Side-chain replacements in a minibinder for an aminotransferase

The target was a branched-chain amino acid aminotransferase from Sporosarcina.

Target sequence: MITKWMKNYIAEHESQEGLPLNPQQKEFLEKKELLSPDMKVIEAQAFSPMYSLSNKETDEPLETPANTGDLAVSLVKTQPTSYLFAEDPLFATIGIDGVVLEMDDVFETVTALFGLQVQKKHGEWLKKYIDAQLGTAPGTRSLMFSADDGLWDVNIALDYVDGFSDTNTFDETLALVYNFVFTMLVALEDEA

Starting binder: GLEEMAREVDAAIERVEDPDKRAALRALRAALEREDPEVILDALESDGGRVLLNAMIPEDARIPKRAMRRVFQYLQAAVYRRFRQ

In silico complex, binder last:
């Protein structure tokens, strides 16, 4: 899974200027011996998804500030009637379609919601992994497989993720989500 | 609470035509009668819960996964409140 998606990334982004990789991607590809000696690796730009803000109740679009990625994630706490949707081509490397960030009104956490392209048979492994990483307090995570979409509807409370802080920017927060899922998928592939 | 959830499951059983989806809803209905929060929450994350949530969201939801998550939050809270006492 993660090996296939990273091979697709290499095929799509390798150029004479080099292959942009973040440190986690580079470490993975080196460990898997997927970087040829001729391949020039360059530092990827800081992770900066496209954002759109919407009303939670109506899903109507709201005005999204141009500098949203630089704003503190605590914004979802101060605007609890809104949610933020993040899109980035890099999400294909971890098999997710996009990430919703919002305040969880019930459990009072900052929540990331996304669809994850992992086979249904891995559900118990995913639950065990996430429980081991985040704990089992109510509202910490949910995983529901969608047969119609062929993916898991995943929710995780970021408050339990190492490195998360209310003062992180949205860009930093999405990078944390990316790294969490990437690490999880590497672990899943190694177990197989 | 749980009585309202049971009514929603019963209503969904009547509306859903797919026999496999209906069977999954009946399994959820049976789990609700166990009066065990871990059993109920696990059942809500199973096929029956998925079918229930999909039946409870608007057909034209812009992001159906988020709409289902919000309904799930409500149901989770109902289970939590019922068994806190």
């Amino acid at each position: 899974m993660i090996t296939k998606w990273m091979k697709n990334y290499i095929a799509e982004h390798e150029s004479q200027e080099g292959l942009p990789l973040n440190p986690q991607q580079k470490e993975f590809l080196e460990k898997k011996e997927l970087l040829s000696p001729d391949m020039k690796v360059i530092e990827a730009q800081a992770f900066s998804p496209m954002y759109s803000l919407s009303n939670k109740e109506t899903d109507e679009p709201l005005e999204t500030p141009a500098n949203t990625g630089d704003l503190a994630v605590s914004l979802v706490k101060t605007q609890p009637t809104s949610y933020l949707f993040a899109e980035d081509p890099l999400f294909a490397t971890i098999g997710i379609d996009g990430v919703v960030l919002e305040m969880d009104d019930v459990f009072e956490t900052v929540t990331a919601l996304f669809g994850l392209q992992v086979q249904k048979k891995h559900g118990e492994w995913l639950k065990k992994y996430i429980d081991a990483q985040l704990g089992t307090a109510p509202g910490t995570r949910s995983l529901m497989f969608s047969a119609d979409d062929g993916l898991w509807d995943v929710n995780i409370a970021l408050d339990y993720v190492d490195g998360f802080s209310d003062t992180n920017t949205f860009d930093e927060t999405l990078a944390l989500v990316y790294n969490f899922v990437f690490t999880m998928l590497v672990a899943l592939e190694d177990e197989a | 609470g749980l009585e309202e959830m049971a009514r929603e499951v019963d209503a969904a059983i009547e509306r859903v035509e797919d026999p496999d989806k209906r069977a999954a809803l009946r399994a959820l209905r049976a789990a609700l009668e166990r009066e065990d929060p871990e059993v109920i929450l696990d059942a809500l994350e199973s096929d029956g819960g998925r079918v229930l949530l999909n039946a409870m969201i608007p057909e034209d939801a812009r992001i159906p996964k988020r709409a289902m998550r919000r309904v799930f939050q409500y149901l989770q809270a109902a289970v939590y409140r019922r068994f806190r006492q």

Every structure and every effect on binding described here was computed, not measured in an experiment.

The first variant carried E45W and was predicted to bind less avidly than the starting design. The binder's E45, in helix 3, had formed salt bridges with target K127 and R141 while resting against S142 and M144. With tryptophan, no reliable bound structure emerged. A bulky, neutral ring probably suited those positive neighbors poorly.

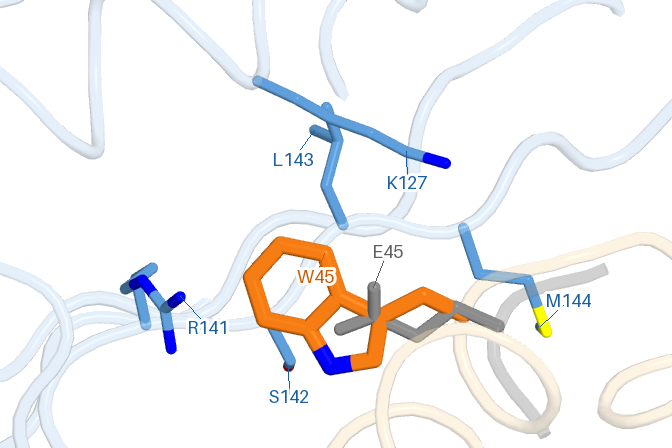
E45W near target K127, R141 and M144, with the old side chain in gray, the new one in orange and target residues in blue. Each close-up shows one of several predicted models, with close polar atoms joined by dashes; the discussion ignores those that don't recur across predictions.

Next came E45D with R70M, and predicted binding deteriorated relative to the start. Aspartate kept the charge at position 45 but shortened its reach. In helix 5, methionine could not reproduce the salt bridge to target E57 made by R70, which had also touched target K56. The binder's placement was uncertain, and either replacement could have been responsible.

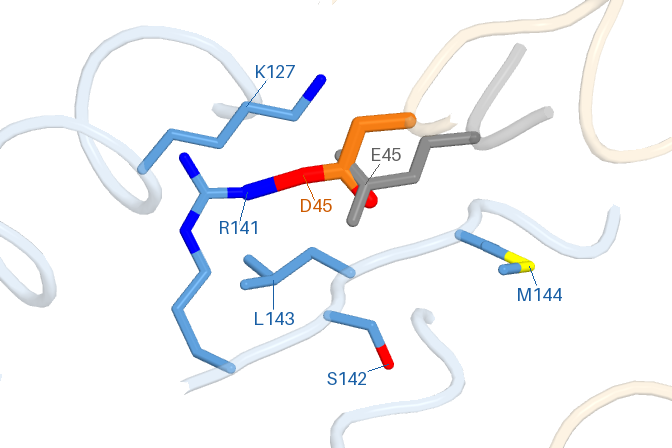
E45D beside target K127, R141, S142 and M144.

For the K65N and F72Y variant, modelled binding was on par with the start, which remained the current lead. Position 65, in helix 5, traded a salt bridge with target D97 for a hydrogen bond to target D153. Tyrosine at 72 lay against target S142 and M144 as phenylalanine had, suggesting that either ring fitted. The binder's E45 also lost its bridge to target K127.

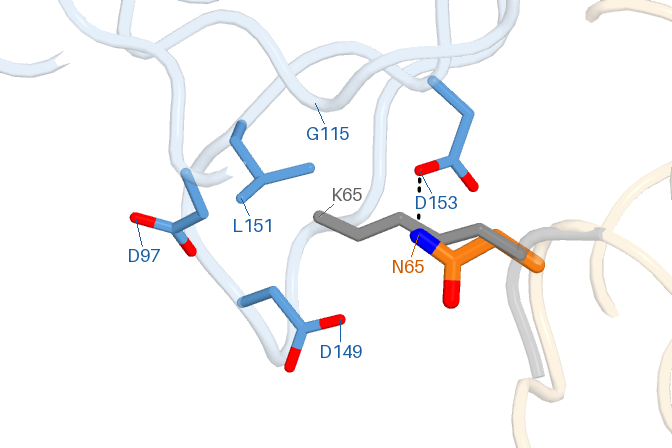
K65N with target D97, D149 and D153.

Combining E45D with Q73H weakened the predicted interaction. The binder's Q73, in helix 5, had donated a hydrogen bond to target D104, but this variant gave no dependable structure for comparison. Both variants containing E45D had now fallen behind, hinting that glutamate's length mattered, although neither isolated it.

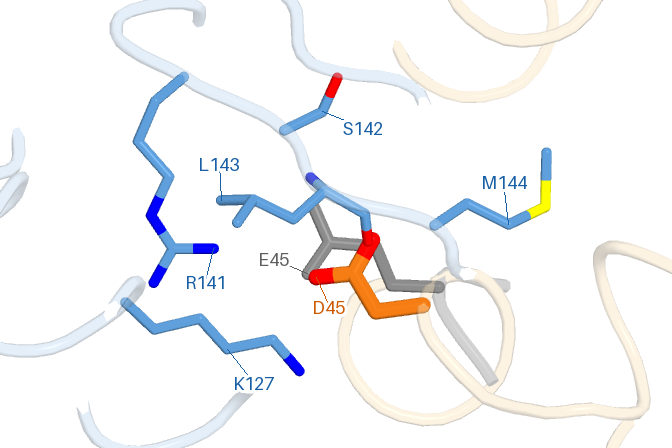
E45D, from the variant with Q73H, near target K127, R141 and M144.

R50M, in helix 4, appeared to improve binding in the predictions and became the current lead. Arginine had touched target S146 and paired with D153, whereas methionine settled against target M144, plausibly a favorable meeting of two nonpolar side chains. The binder shifted as well: its R69 gained a salt bridge with target E102, its Q73 reached target V106, and its K65 lost the bridge to target D97.

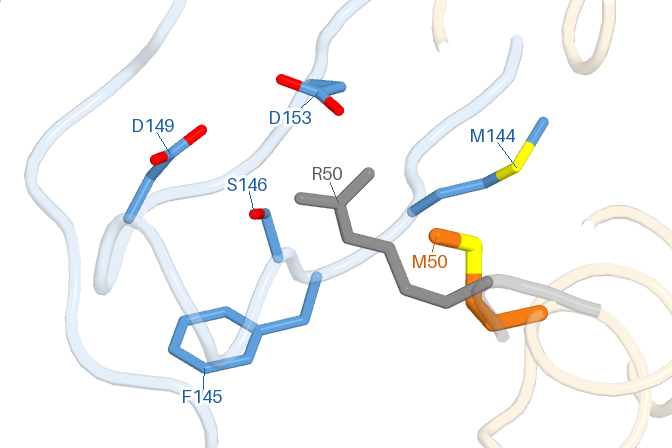
R50M with target M144, S146 and D153.

With M50H and R66Y together, the binder was expected to bind about as well as the current lead, so neither was kept. Histidine retained the contact with target M144 and added a hydrogen bond to S146. In helix 5, R66 had contacted target K56 and Y83 and formed a salt bridge with E102. In a shifted complex, tyrosine lay against target Y83, V100 and L113 and hydrogen-bonded to E102, perhaps compensating for the lost charge.

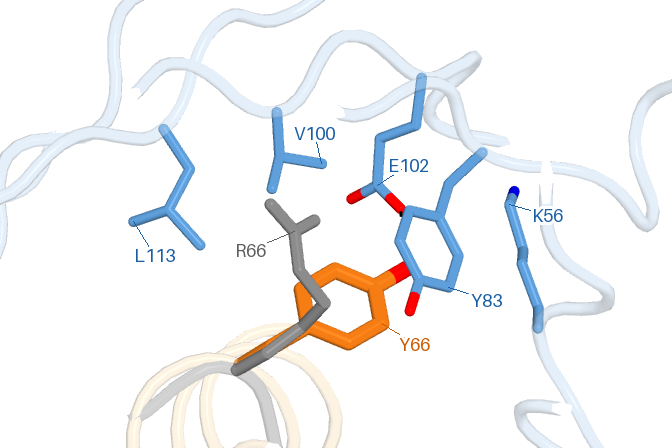
R66Y with target Y83, V100, E102 and L113, the old binder overlaid on the new pose.

Under Y80Q, computed binding deteriorated sharply. The binder's Y80, late in helix 5, had leaned on target F107 and P138, and without it the complex could not be modelled with confidence. Flexible, polar glutamine was probably a poor substitute for a broad ring against that nonpolar pair.

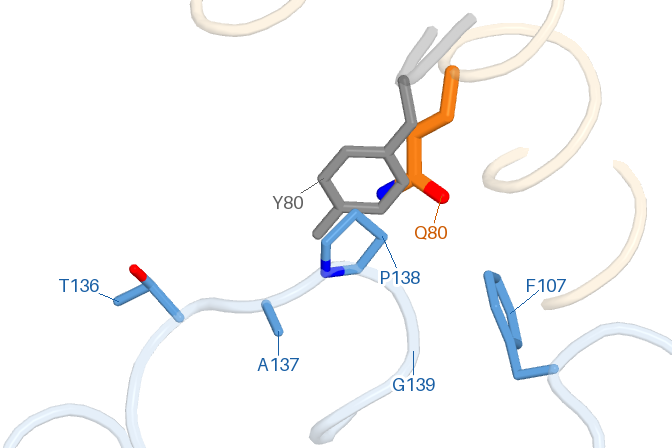
Y80Q near target F107 and P138.

The variant pairing A55F with I63D had predicted binding level with the current lead and was not carried forward. Position 55, in helix 4, made no consistent target contact with either side chain. The binder's loop residue I63 had touched target T58 and D59, and aspartate put a negative charge close to D59. Repulsion would be expected there, so these contacts did not explain the unchanged result.

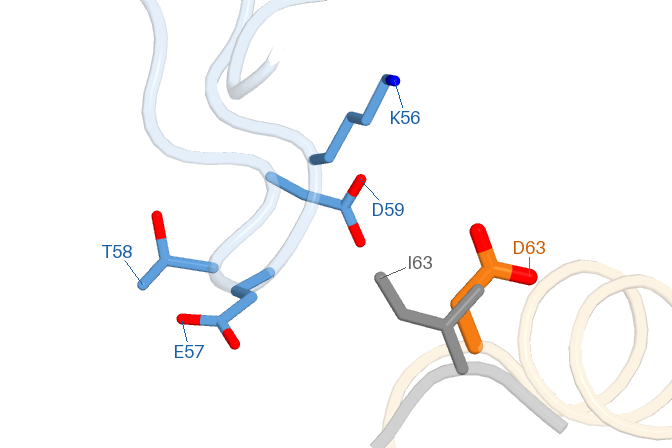
I63D beside target T58 and D59.

F72I greatly weakened the predicted interaction. The phenylalanine, midway along helix 5, had covered target S142 and M144, and the variant found no convincing way to dock. Since tyrosine had been tolerated alongside K65N, this site seemed to need a flat aromatic ring, which shorter, branched isoleucine could not mimic despite being hydrophobic.

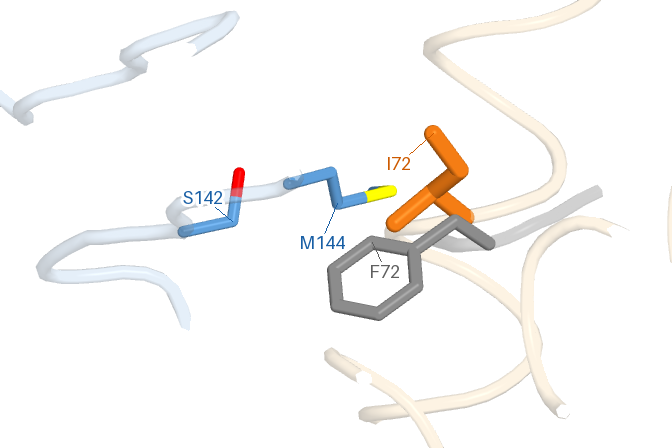
F72I with target S142 and M144, the variant overlaid on the earlier design's pose.

R69A, in helix 5, appeared to improve modelled binding by a wide margin and joined R50M in the current lead. Arginine had formed salt bridges with target E102 and D104 and touched L113, while alanine kept only the L113 contact. The binder repositioned, bringing its M50 against target F145 and S146 and its R62 into a hydrogen bond with target S54, though some contacts, including its E45 bridge to target K127, disappeared. Removing a long side chain may have allowed a better overall fit, worth more than the salt bridges.

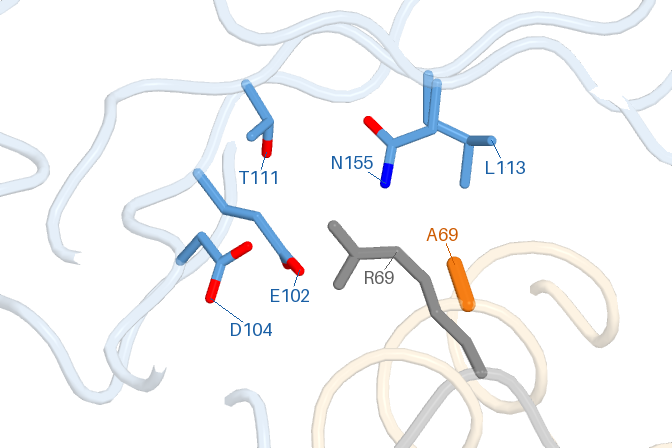
R69A with target E102, D104 and L113.

With Q76R, the binder was predicted to bind less avidly than the current lead. Glutamine, in helix 5, had rested on target F107, whereas arginine hydrogen-bonded to the backbone of target R141. The new bond apparently did not repay the lost packing or the cost of bringing a charge into the interface.

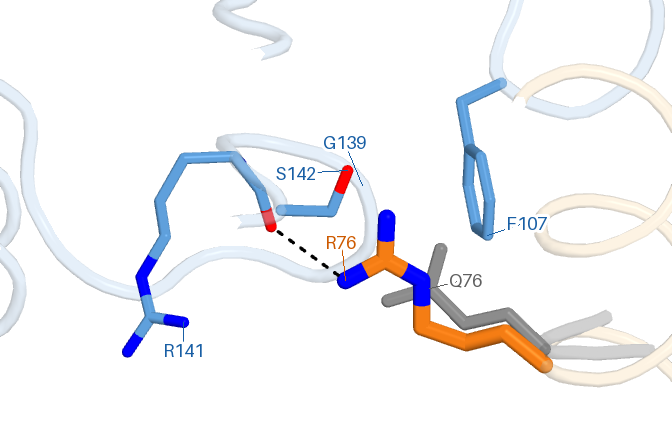
Q76R near target F107 and R141.

I63L followed, and computed binding declined. In the current lead, this loop isoleucine nestled among target Y83, F85 and V100, but leucine reached only Y83. The binder's K65 also lost contact with target L113 and F114. The two side chains are the same size, so branching probably mattered now that the loop occupied this hydrophobic patch, as it had not when I63D was tried.

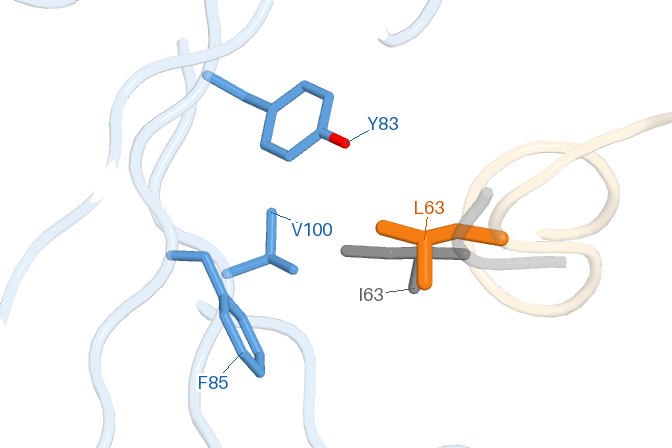
I63L with target Y83, F85 and V100.

For the R66K variant, predicted binding was far weaker than that of the current lead. Lysine preserved the hydrogen bond to the backbone of target K56 and the salt bridge with D59, but lost the bridge to E102 and the contact with V100. The earlier tyrosine had both touched V100 and bonded to E102, so a broad, planar hydrogen-bond donor may have mattered more than positive charge alone.

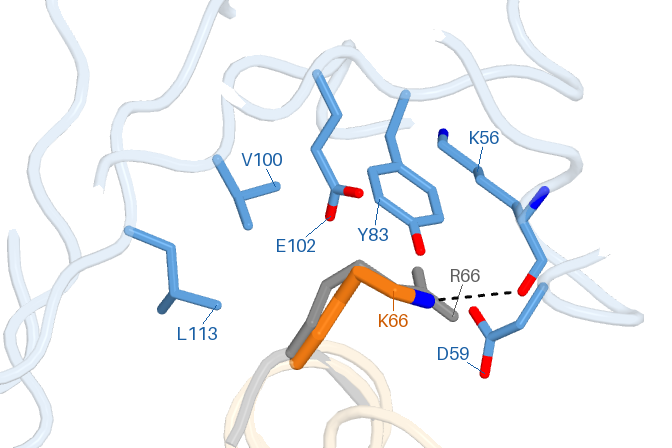
R66K with target K56, D59, V100 and E102.

K65D severely weakened the modelled interaction. Lysine had paired with target D97 and lain along L113, F114 and D153, while aspartate left the binder without a trustworthy placement. Neutral asparagine had been tolerated in an earlier double replacement, so a likely problem was putting a negative charge among the target's aspartates.

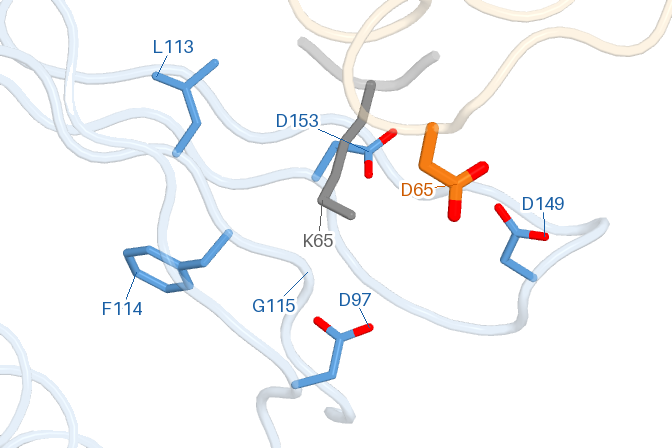
K65D near target D97, D149 and D153.

M68R with Y74H, both in helix 5, appeared to improve predicted binding, and both were kept. Methionine at 68 had only grazed target D153, whereas arginine formed salt bridges with D149 and D153. Tyrosine at 74 had touched target V106, but histidine made no lasting contact. The new charge pairs offered a plausible explanation, though neither replacement was tested alone.

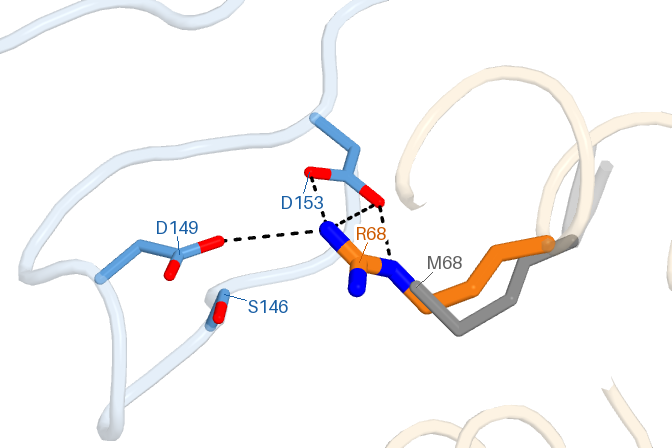
M68R with target S146, D149 and D153.

The best design overall carried R50M, M68R, R69A and Y74H. It was predicted to bind far better than the start, with a confidently modelled interface.

Final binder: GLEEMAREVDAAIERVEDPDKRAALRALRAALEREDPEVILDALESDGGMVLLNAMIPEDARIPKRARARVFQHLQAAVYRRFRQ

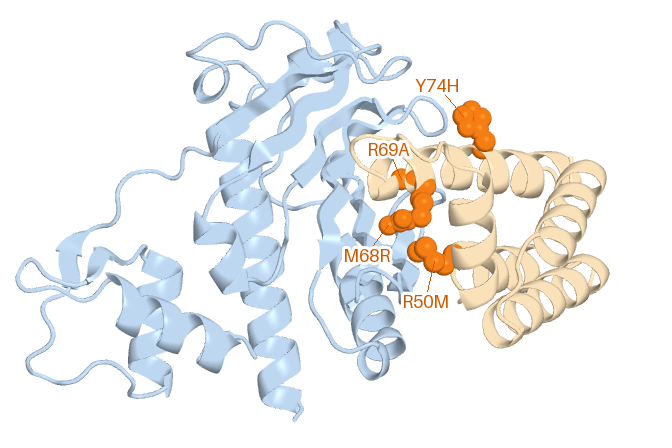
The final complex, with the target in pale blue, the binder in pale orange and side chains that differ from the start as orange spheres.

Against this target, the predictions favored aromatic rings at binder positions 72, facing target S142 and M144, and 80, facing target F107 and P138. They also favored methionine over arginine at 50, isoleucine at 63, glutamine at 76 and a small alanine at 69. The preferred charges were glutamate at 45 near target R141, lysine at 65 near target D97, arginine at 66 near target D59 and E102, and possibly arginine at 68 near target D149 and D153. The predictions argued against removing either ring, changing the glutamate at 45, or placing an acid at 65 or arginine at 69 or 76. Even the conservative swaps to leucine at 63 and lysine at 66 carried a predicted cost.